Scientist: A tryptophan on a beta strand marks this site on a DUF4258 domain-containing protein from Alcaligenaceae. The binder is a nanobody, numbered sequentially rather than by an antibody scheme.

The target sequence is: MSDATMLRIIRQLAQDSCNVFVTSHAKKRMKQRRITLMQVLSCLRRGAIAERAHQDINGDWKCTMLYRWAGDEVSVAAALHRDNDGEWIAVVTVF

The starting nanobody is: QGQLVESGGGLVQPGGSLRLSCADAGDTFINSRLAWYRQAPGKERELVARINDFGAPKYADFVKGRFTISRDNAKSTLYLQMNSLKPEDTAMYYCARFVYSDGFSEYWGQGTRVTVSA

Folding the sequences together gives this model.
Amino acid sequence: MSDATMLRIIRQLAQDSCNVFVTSHAKKRMKQRRITLMQVLSCLRRGAIAERAHQDINGDWKCTMLYRWAGDEVSVAAALHRDNDGEWIAVVTVF
Amino acid sequence: QGQLVESGGGLVQPGGSLRLSCADAGDTFINSRLAWYRQAPGKERELVARINDFGAPKYADFVKGRFTISRDNAKSTLYLQMNSLKPEDTAMYYCARFVYSDGFSEYWGQGTRVTVSA
């Protein structure tokens, strides 16, 4: 999957927050870095790929997205999953 | 089968209501994506409703506002309130838990039977 294709899919899915799942690790990181859910969603909706799309050993597509706004910076490591009810995004970590 | 236990199924008349519960005895419930699925005899399993870790729900089109999914993280319990039940809602209902750690993992209950008949 190309970076452009993955970016389009992530942006489409993230328009509906029900397609997003924030892992326990990502939640811990958000508290540590004072990153809000809205900043994470904005990164998924409006950010750019900072680390190229790749498949992990389980076949799941992963990338890192970056969103810069008003001097602030949020990076989101995301994984895509496809199941019987469609595709959804796991927020693996933030930084 | 010891991690997810559904209850609340039964026999009900058309137009009736049931509340399904799914108890999770000891895992990452509050950091998981949860769902109700159903399977009628001779049919494929289908999504009924899902709810993500921060409470955003999604419903299958056939639900049409009749069912409400909710979660109580303090009790580690997933609910499905089913109103205006129809004969076509007759199925085995399963709860499912989805998590991500070193990859995506899924876990399923054994199901609770719902029968809607006159």
């Amino acid at each position: 999957m190309s970076d452009a294709t993955m970016l389009r899919i992530i942006r489409q899915l993230a328009q509906d927050s029900c397609n997003v799942f924030v892992t326990s690790h990502a939640k811990k990181r958000m508290k540590q870095r004072r990153i809000t859910l809205m900043q994470v969603l904005s990164c998924l909706r409006r950010g750019a790929i900072a680390e190229r799309a790749h498949q992990d050993i389980n076949g799941d597509w992963k990338c890192t997205m970056l969103y810069r706004w008003a001097g602030d910076e949020v990076s989101v490591a995301a994984a895509l999953h496809r199941d019987n009810d469609g595709e959804w995004i796991a927020v693996v970590t933030v930084f | 089968q010891g991690q997810l236990v559904e209850s609340g199924g039964g026999l009900v008349q058309p137009g009736g209501s049931l509340r399904l519960s799914c108890a999770d005895a000891g895992d990452t419930f509050i950091n998981s994506r949860l769902a109700w699925y159903r399977q009628a005899p001779g049919k494929e399993r289908e999504l009924v409703a899902r709810i993500n870790d921060f409470g955003a729900p999604k419903y299958a089109d056939f639900v049409k506002g009749r069912f409400t999914i909710s979660r109580d993280n303090a009790k580690s319990t997933l609910y499905l309130q089913m109103n205006s039940l129809k004969p076509e809602d007759t199925a085995m209902y399963y709860c499912a838990r989805f998590v991500y750690s070193d990859g995506f993992s899924e876990y399923w209950g054994q199901g609770t039977r719902v029968t809607v008949s006159a």

What kind of evidence is there?

Colleague: Every structure and outcome is a computed prediction, untested by experiment.

Scientist: What do D53N and P57A do in CDR2?

Colleague: Predicted affinity decreases. Asn53 keeps a hydrogen bond to the target's Val22 backbone but, being uncharged, loses the salt bridge to Lys27. Binder Pro57 only grazes the target, so the charge is the likelier cause.

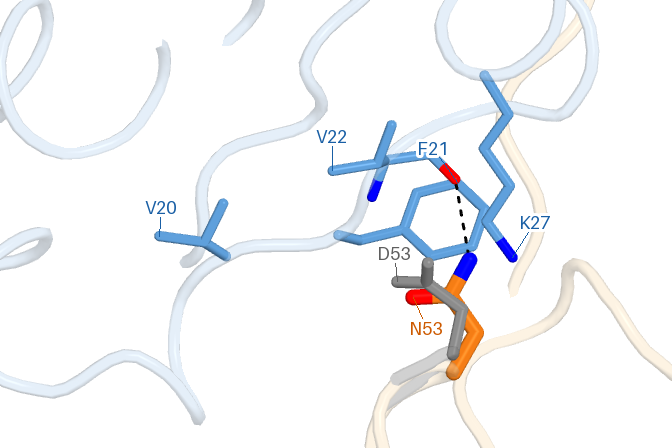
D53N, with the old side chain gray, the new one orange, and target Phe21, Val22 and Lys27 blue. These views use one predicted model apiece and draw its polar contacts as dashes; only those that persist from model to model count as bonds in the text.

Scientist: And N31Y in CDR1 with Y100M in CDR3?

Colleague: Predicted affinity is far lower, with no reliable pose. Originally, binder Asn31 hydrogen-bonds to target Lys27, while binder Tyr100 rests against Thr23, Ala79, Ala90 and Val92 and bonds to Lys62. Either mutation could be responsible.

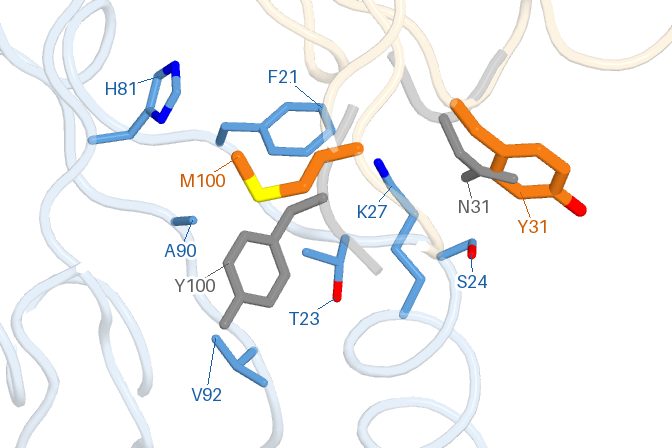
Y100M and N31Y near target Thr23, Ser24, Lys27 and Val92.

Scientist: What about R33L in CDR1?

Colleague: It is predicted to be beneficial and becomes the current lead. Leucine gives up a salt bridge to target Asp83, keeps Trp88 and adds Phe21. These aromatic rings appear to prefer a nonpolar neighbor.

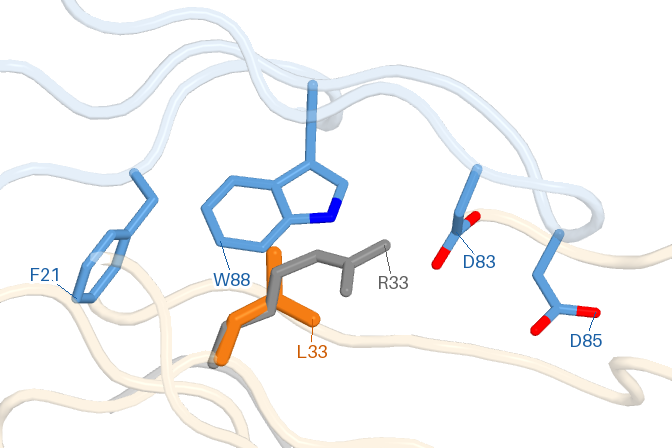
R33L beside target Phe21, Asp83 and Trp88.

Scientist: How does F104Y in CDR3 fare?

Colleague: Predicted affinity is lower. Tyrosine hydrogen-bonds to target His81 and still meets Trp88, but leaves Asp60, Ala79, Leu80 and Ala90. Its hydroxyl may fit this largely nonpolar patch poorly.

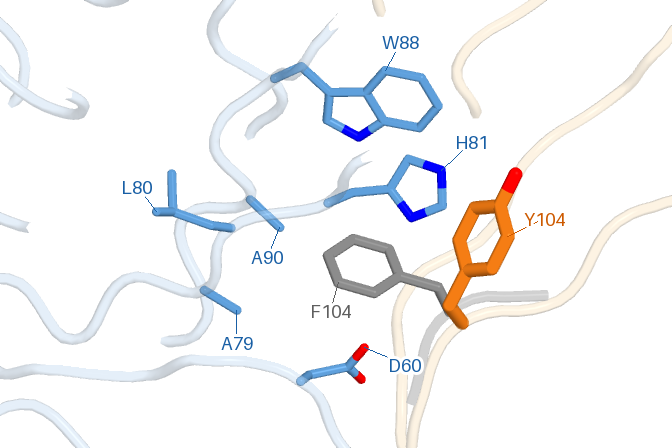
F104Y near target Ala79, His81 and Trp88.

Scientist: And P57I with F104I?

Colleague: The pair is predicted to be deleterious. Binder residue 57 still only brushes target Cys18. Ile104 makes a backbone hydrogen bond to target Asp60 but misses Ala79, Leu80 and Ala90, suggesting it cannot span the patch.

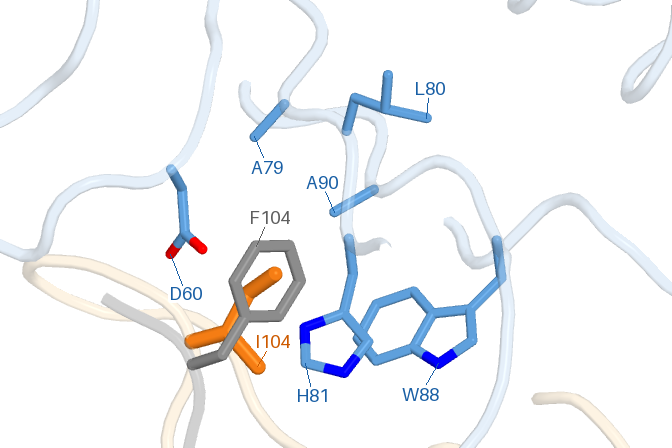
F104I near target Asp60, His81 and Trp88.

Scientist: What happens with A56T in CDR2 plus Y100V?

Colleague: Predicted affinity decreases sharply, and the binding arrangement is uncertain. In the current lead, Ala56 touches target Cys18 and Tyr100 covers a nonpolar patch. This candidate cannot separate the two effects.

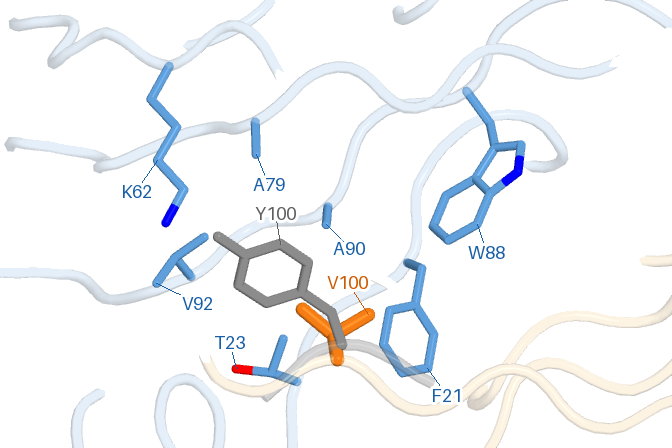
Y100V near target Thr23, Lys62, Ala79 and Val92.

Scientist: And Y100V alone?

Colleague: Predicted affinity is again far lower, so this mutation suffices. Valine touches target Phe21, Thr23, Trp88 and Ala90 but loses Ala79, Val92 and the Lys62 hydrogen bond. It probably lacks tyrosine's reach.

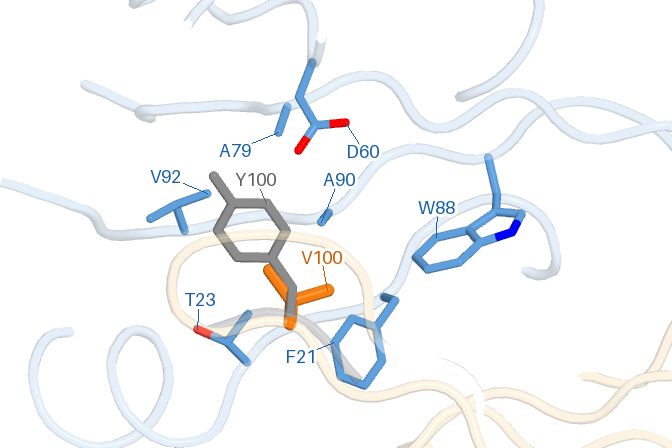
Y100V near target Phe21, Thr23, Trp88 and Ala90.

Scientist: What does D53F do?

Colleague: It is predicted to be strongly deleterious, leaving no dependable pose. Phenylalanine cannot reproduce aspartate's bonds to target Lys27 and the Val22 backbone. As with asparagine, the missing charge may matter, now with added bulk.

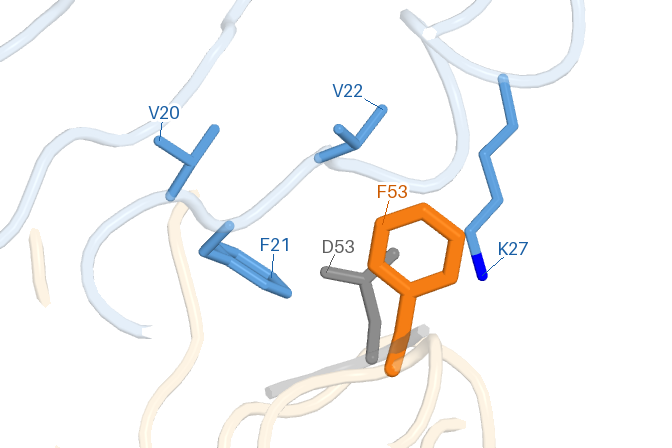
D53F beside target Phe21, Val22 and Lys27.

Scientist: How about K58V in CDR2?

Colleague: Predicted affinity decreases. Both side chains touch target Cys18, and binder Tyr100 even gains a hydrogen bond to target Asp56, so the contacts leave this unexplained.

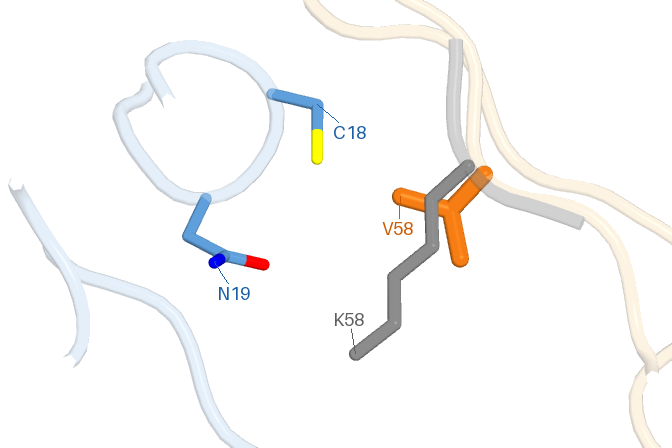
K58V beside target Cys18 and Asn19.

Scientist: And F98I in CDR3?

Colleague: Predicted affinity increases, and F98I joins R33L in the current lead. Isoleucine keeps target Trp88 and adds Phe21, which binder Phe104 now touches too. A smaller, branched side chain may nestle better against the rings.

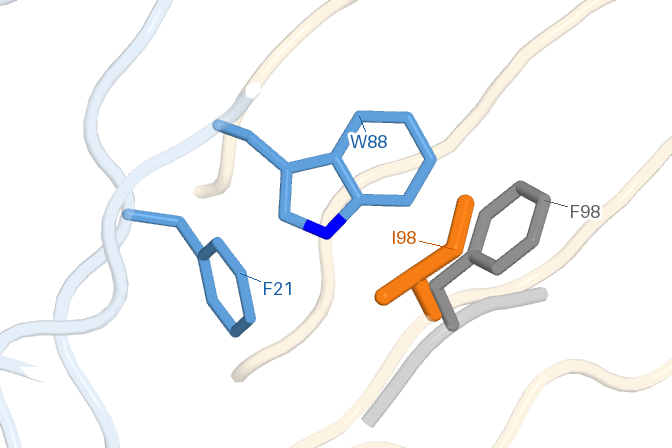
F98I beside target Phe21 and Trp88.

Scientist: What about L33Y with E106D in CDR3?

Colleague: Predicted affinity is lower. Tyr33 retains target Phe21 and Trp88, but the shorter Asp106 loses a hydrogen bond to target His81. Binder framework residues Tyr37 and Arg45 also lose their bonds to target Asp85. Neither mutation is isolated.

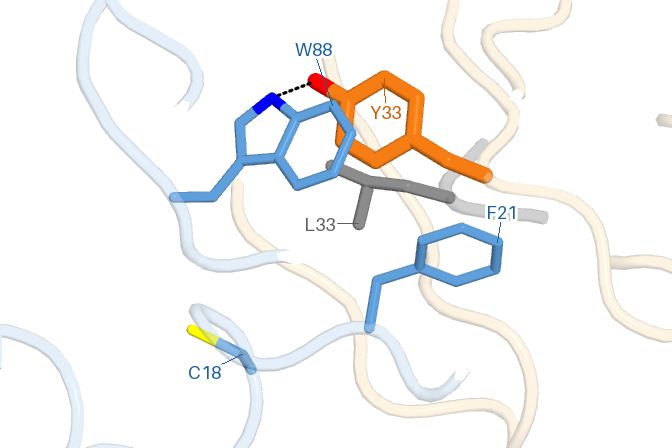
L33Y beside target Phe21 and Trp88.

Scientist: And S32K in CDR1 with R50Y in CDR2?

Colleague: Together they are predicted to be strongly deleterious. Binder Lys32 finds no stable partner, while Tyr50 preserves arginine's contacts with target Asn19, Glu87 and Trp88. Binder Ile98 loses target Phe21, among other shifts, but these hardly explain so large a drop.

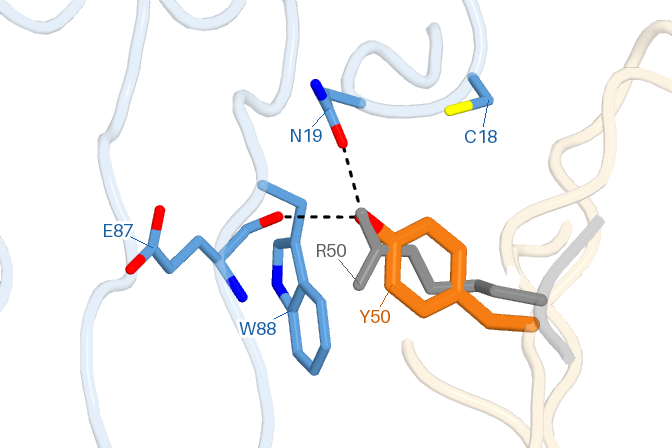
R50Y near target Asn19, Glu87 and Trp88.

Scientist: What does F104Y do with Ile98 present?

Colleague: Predicted affinity decreases here too. Tyrosine now keeps most packing and hydrogen-bonds to the target's Ala79 and Ala90 backbones, but binder Ile98 loses target Phe21 and binder Tyr100 loses Thr23. Accommodating the hydroxyl may unsettle its neighbors.

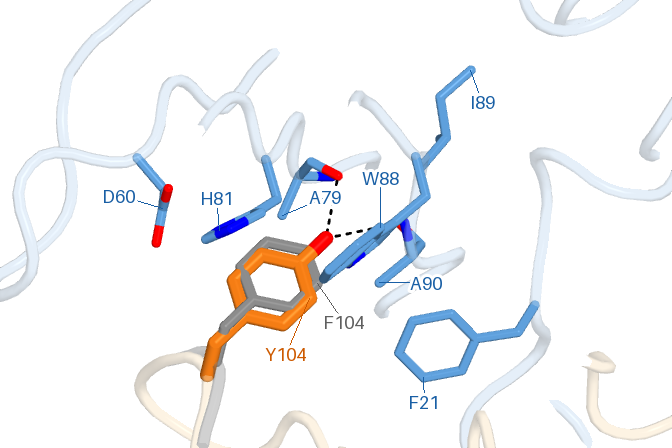
F104Y near target Phe21, Ala79, Trp88 and Ala90.

Scientist: How does S101D in CDR3 fare?

Colleague: It is predicted to be neutral and is not kept. Neither side chain consistently touches the target, which probably explains the indifference.

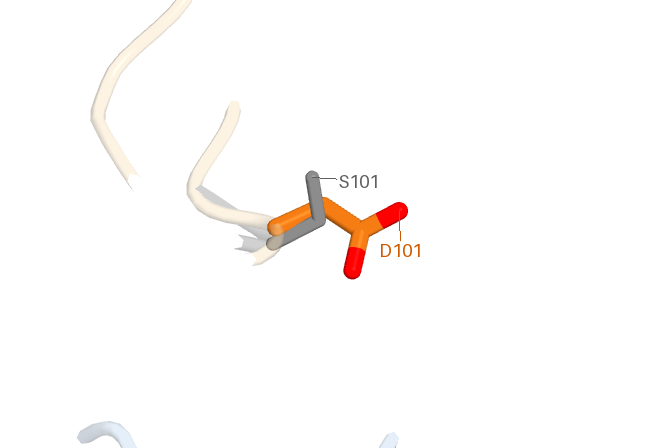
S101D, with no target residue close enough to draw.

Scientist: And L33V with G103D in CDR3?

Colleague: Predicted affinity is lower. Val33 still meets target Phe21 and Trp88. Binder Asp103 bonds to target Asn58 but sits near the target's Asp56 and Asp60. Charge repulsion is plausible, though the shorter valine may contribute.

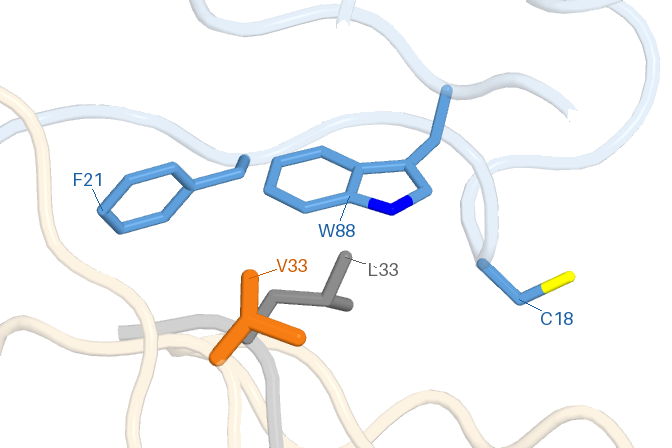
L33V beside target Phe21 and Trp88.

Scientist: What about N52Y in CDR2?

Colleague: Predicted affinity decreases greatly, and no convincing pose emerges. Asparagine hydrogen-bonds to the target backbone at Ser17 and Val20, a close approach that a bulky ring probably prevents.

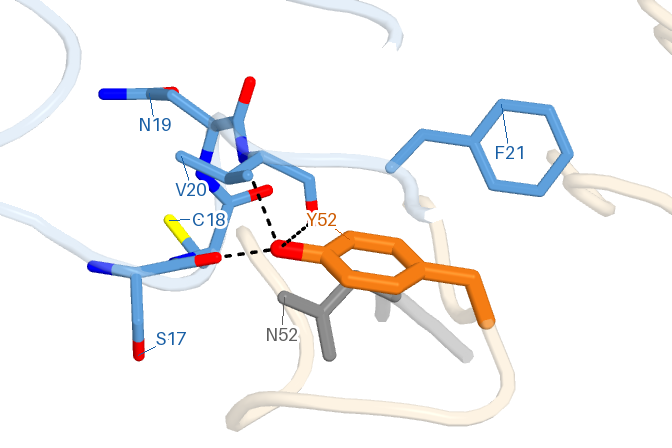
N52Y near target Ser17, Val20 and Phe21.

Scientist: And F104I alone?

Colleague: It is predicted to be deleterious. Isoleucine keeps target His81 and Trp88 but loses Phe21, Asp60, Ala79, Leu80 and Ala90, which argues for a broad, flat ring here.

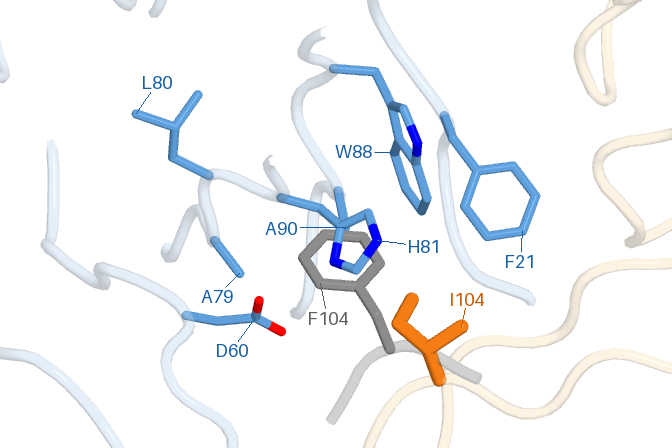
F104I near target Phe21, Ala79, His81 and Trp88.

Scientist: What do T28D and N31G do in CDR1?

Colleague: Predicted affinity is higher, and both are kept. Binder residue 28 has no lasting target contact either way. Gly31 trades asparagine's bond to target Lys27 for a backbone hydrogen bond to Ser24, while binder Ile30 and Asp53 settle against Lys27. Binder Ile30 and Tyr100 lose their bonds to target Lys27 and Lys62, respectively. Glycine may let the loop sit closer, but neither mutation can be credited alone.

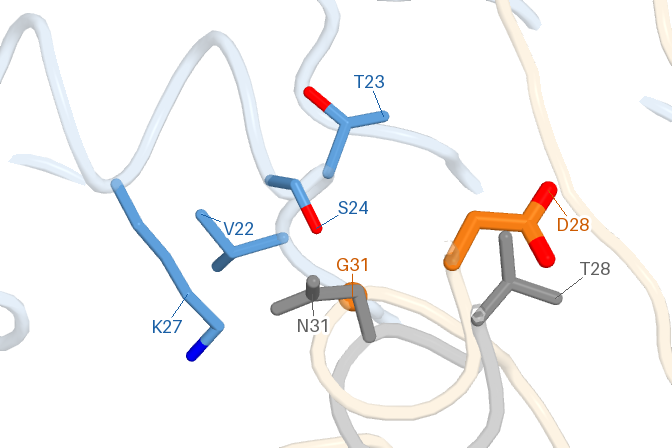
N31G and T28D with target Thr23, Ser24 and Lys27.

Scientist: Which candidate is best overall?

Colleague: The one carrying T28D, N31G, R33L and F98I. Its predicted affinity is far higher than the starting design's, and its interface is confidently modelled.

Its sequence is: QGQLVESGGGLVQPGGSLRLSCADAGDDFIGSLLAWYRQAPGKERELVARINDFGAPKYADFVKGRFTISRDNAKSTLYLQMNSLKPEDTAMYYCARIVYSDGFSEYWGQGTRVTVSA

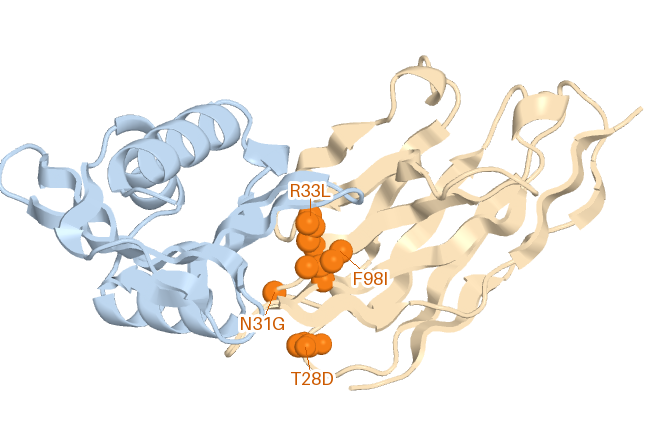
The whole complex, with the target pale blue, the binder pale orange and side chains that differ from the start as orange spheres.

Scientist: So what does this target want from a binder?

Colleague: The predictions favor medium-sized aliphatic side chains, Leu33 and Ile98, against target Phe21 and Trp88. Across the adjoining strands they favor the binder's large rings, Tyr100 and a hydroxyl-free Phe104. Compact polar residues suit the target's exposed backbone: binder Asn52, and Asp53, whose charge also pairs with target Lys27. The binder's Asp28 and Gly31 are favored as a pair, and Arg50 and Lys58 are best retained, though the reasons are less clear.

On the binder, the predictions disfavor shrinking residue 100 or 104, putting bulky rings at 52 or 53 and, more tentatively, placing an acid at 103 beside the target's aspartates. Extra hydrogen bonds alone do not ensure higher predicted affinity.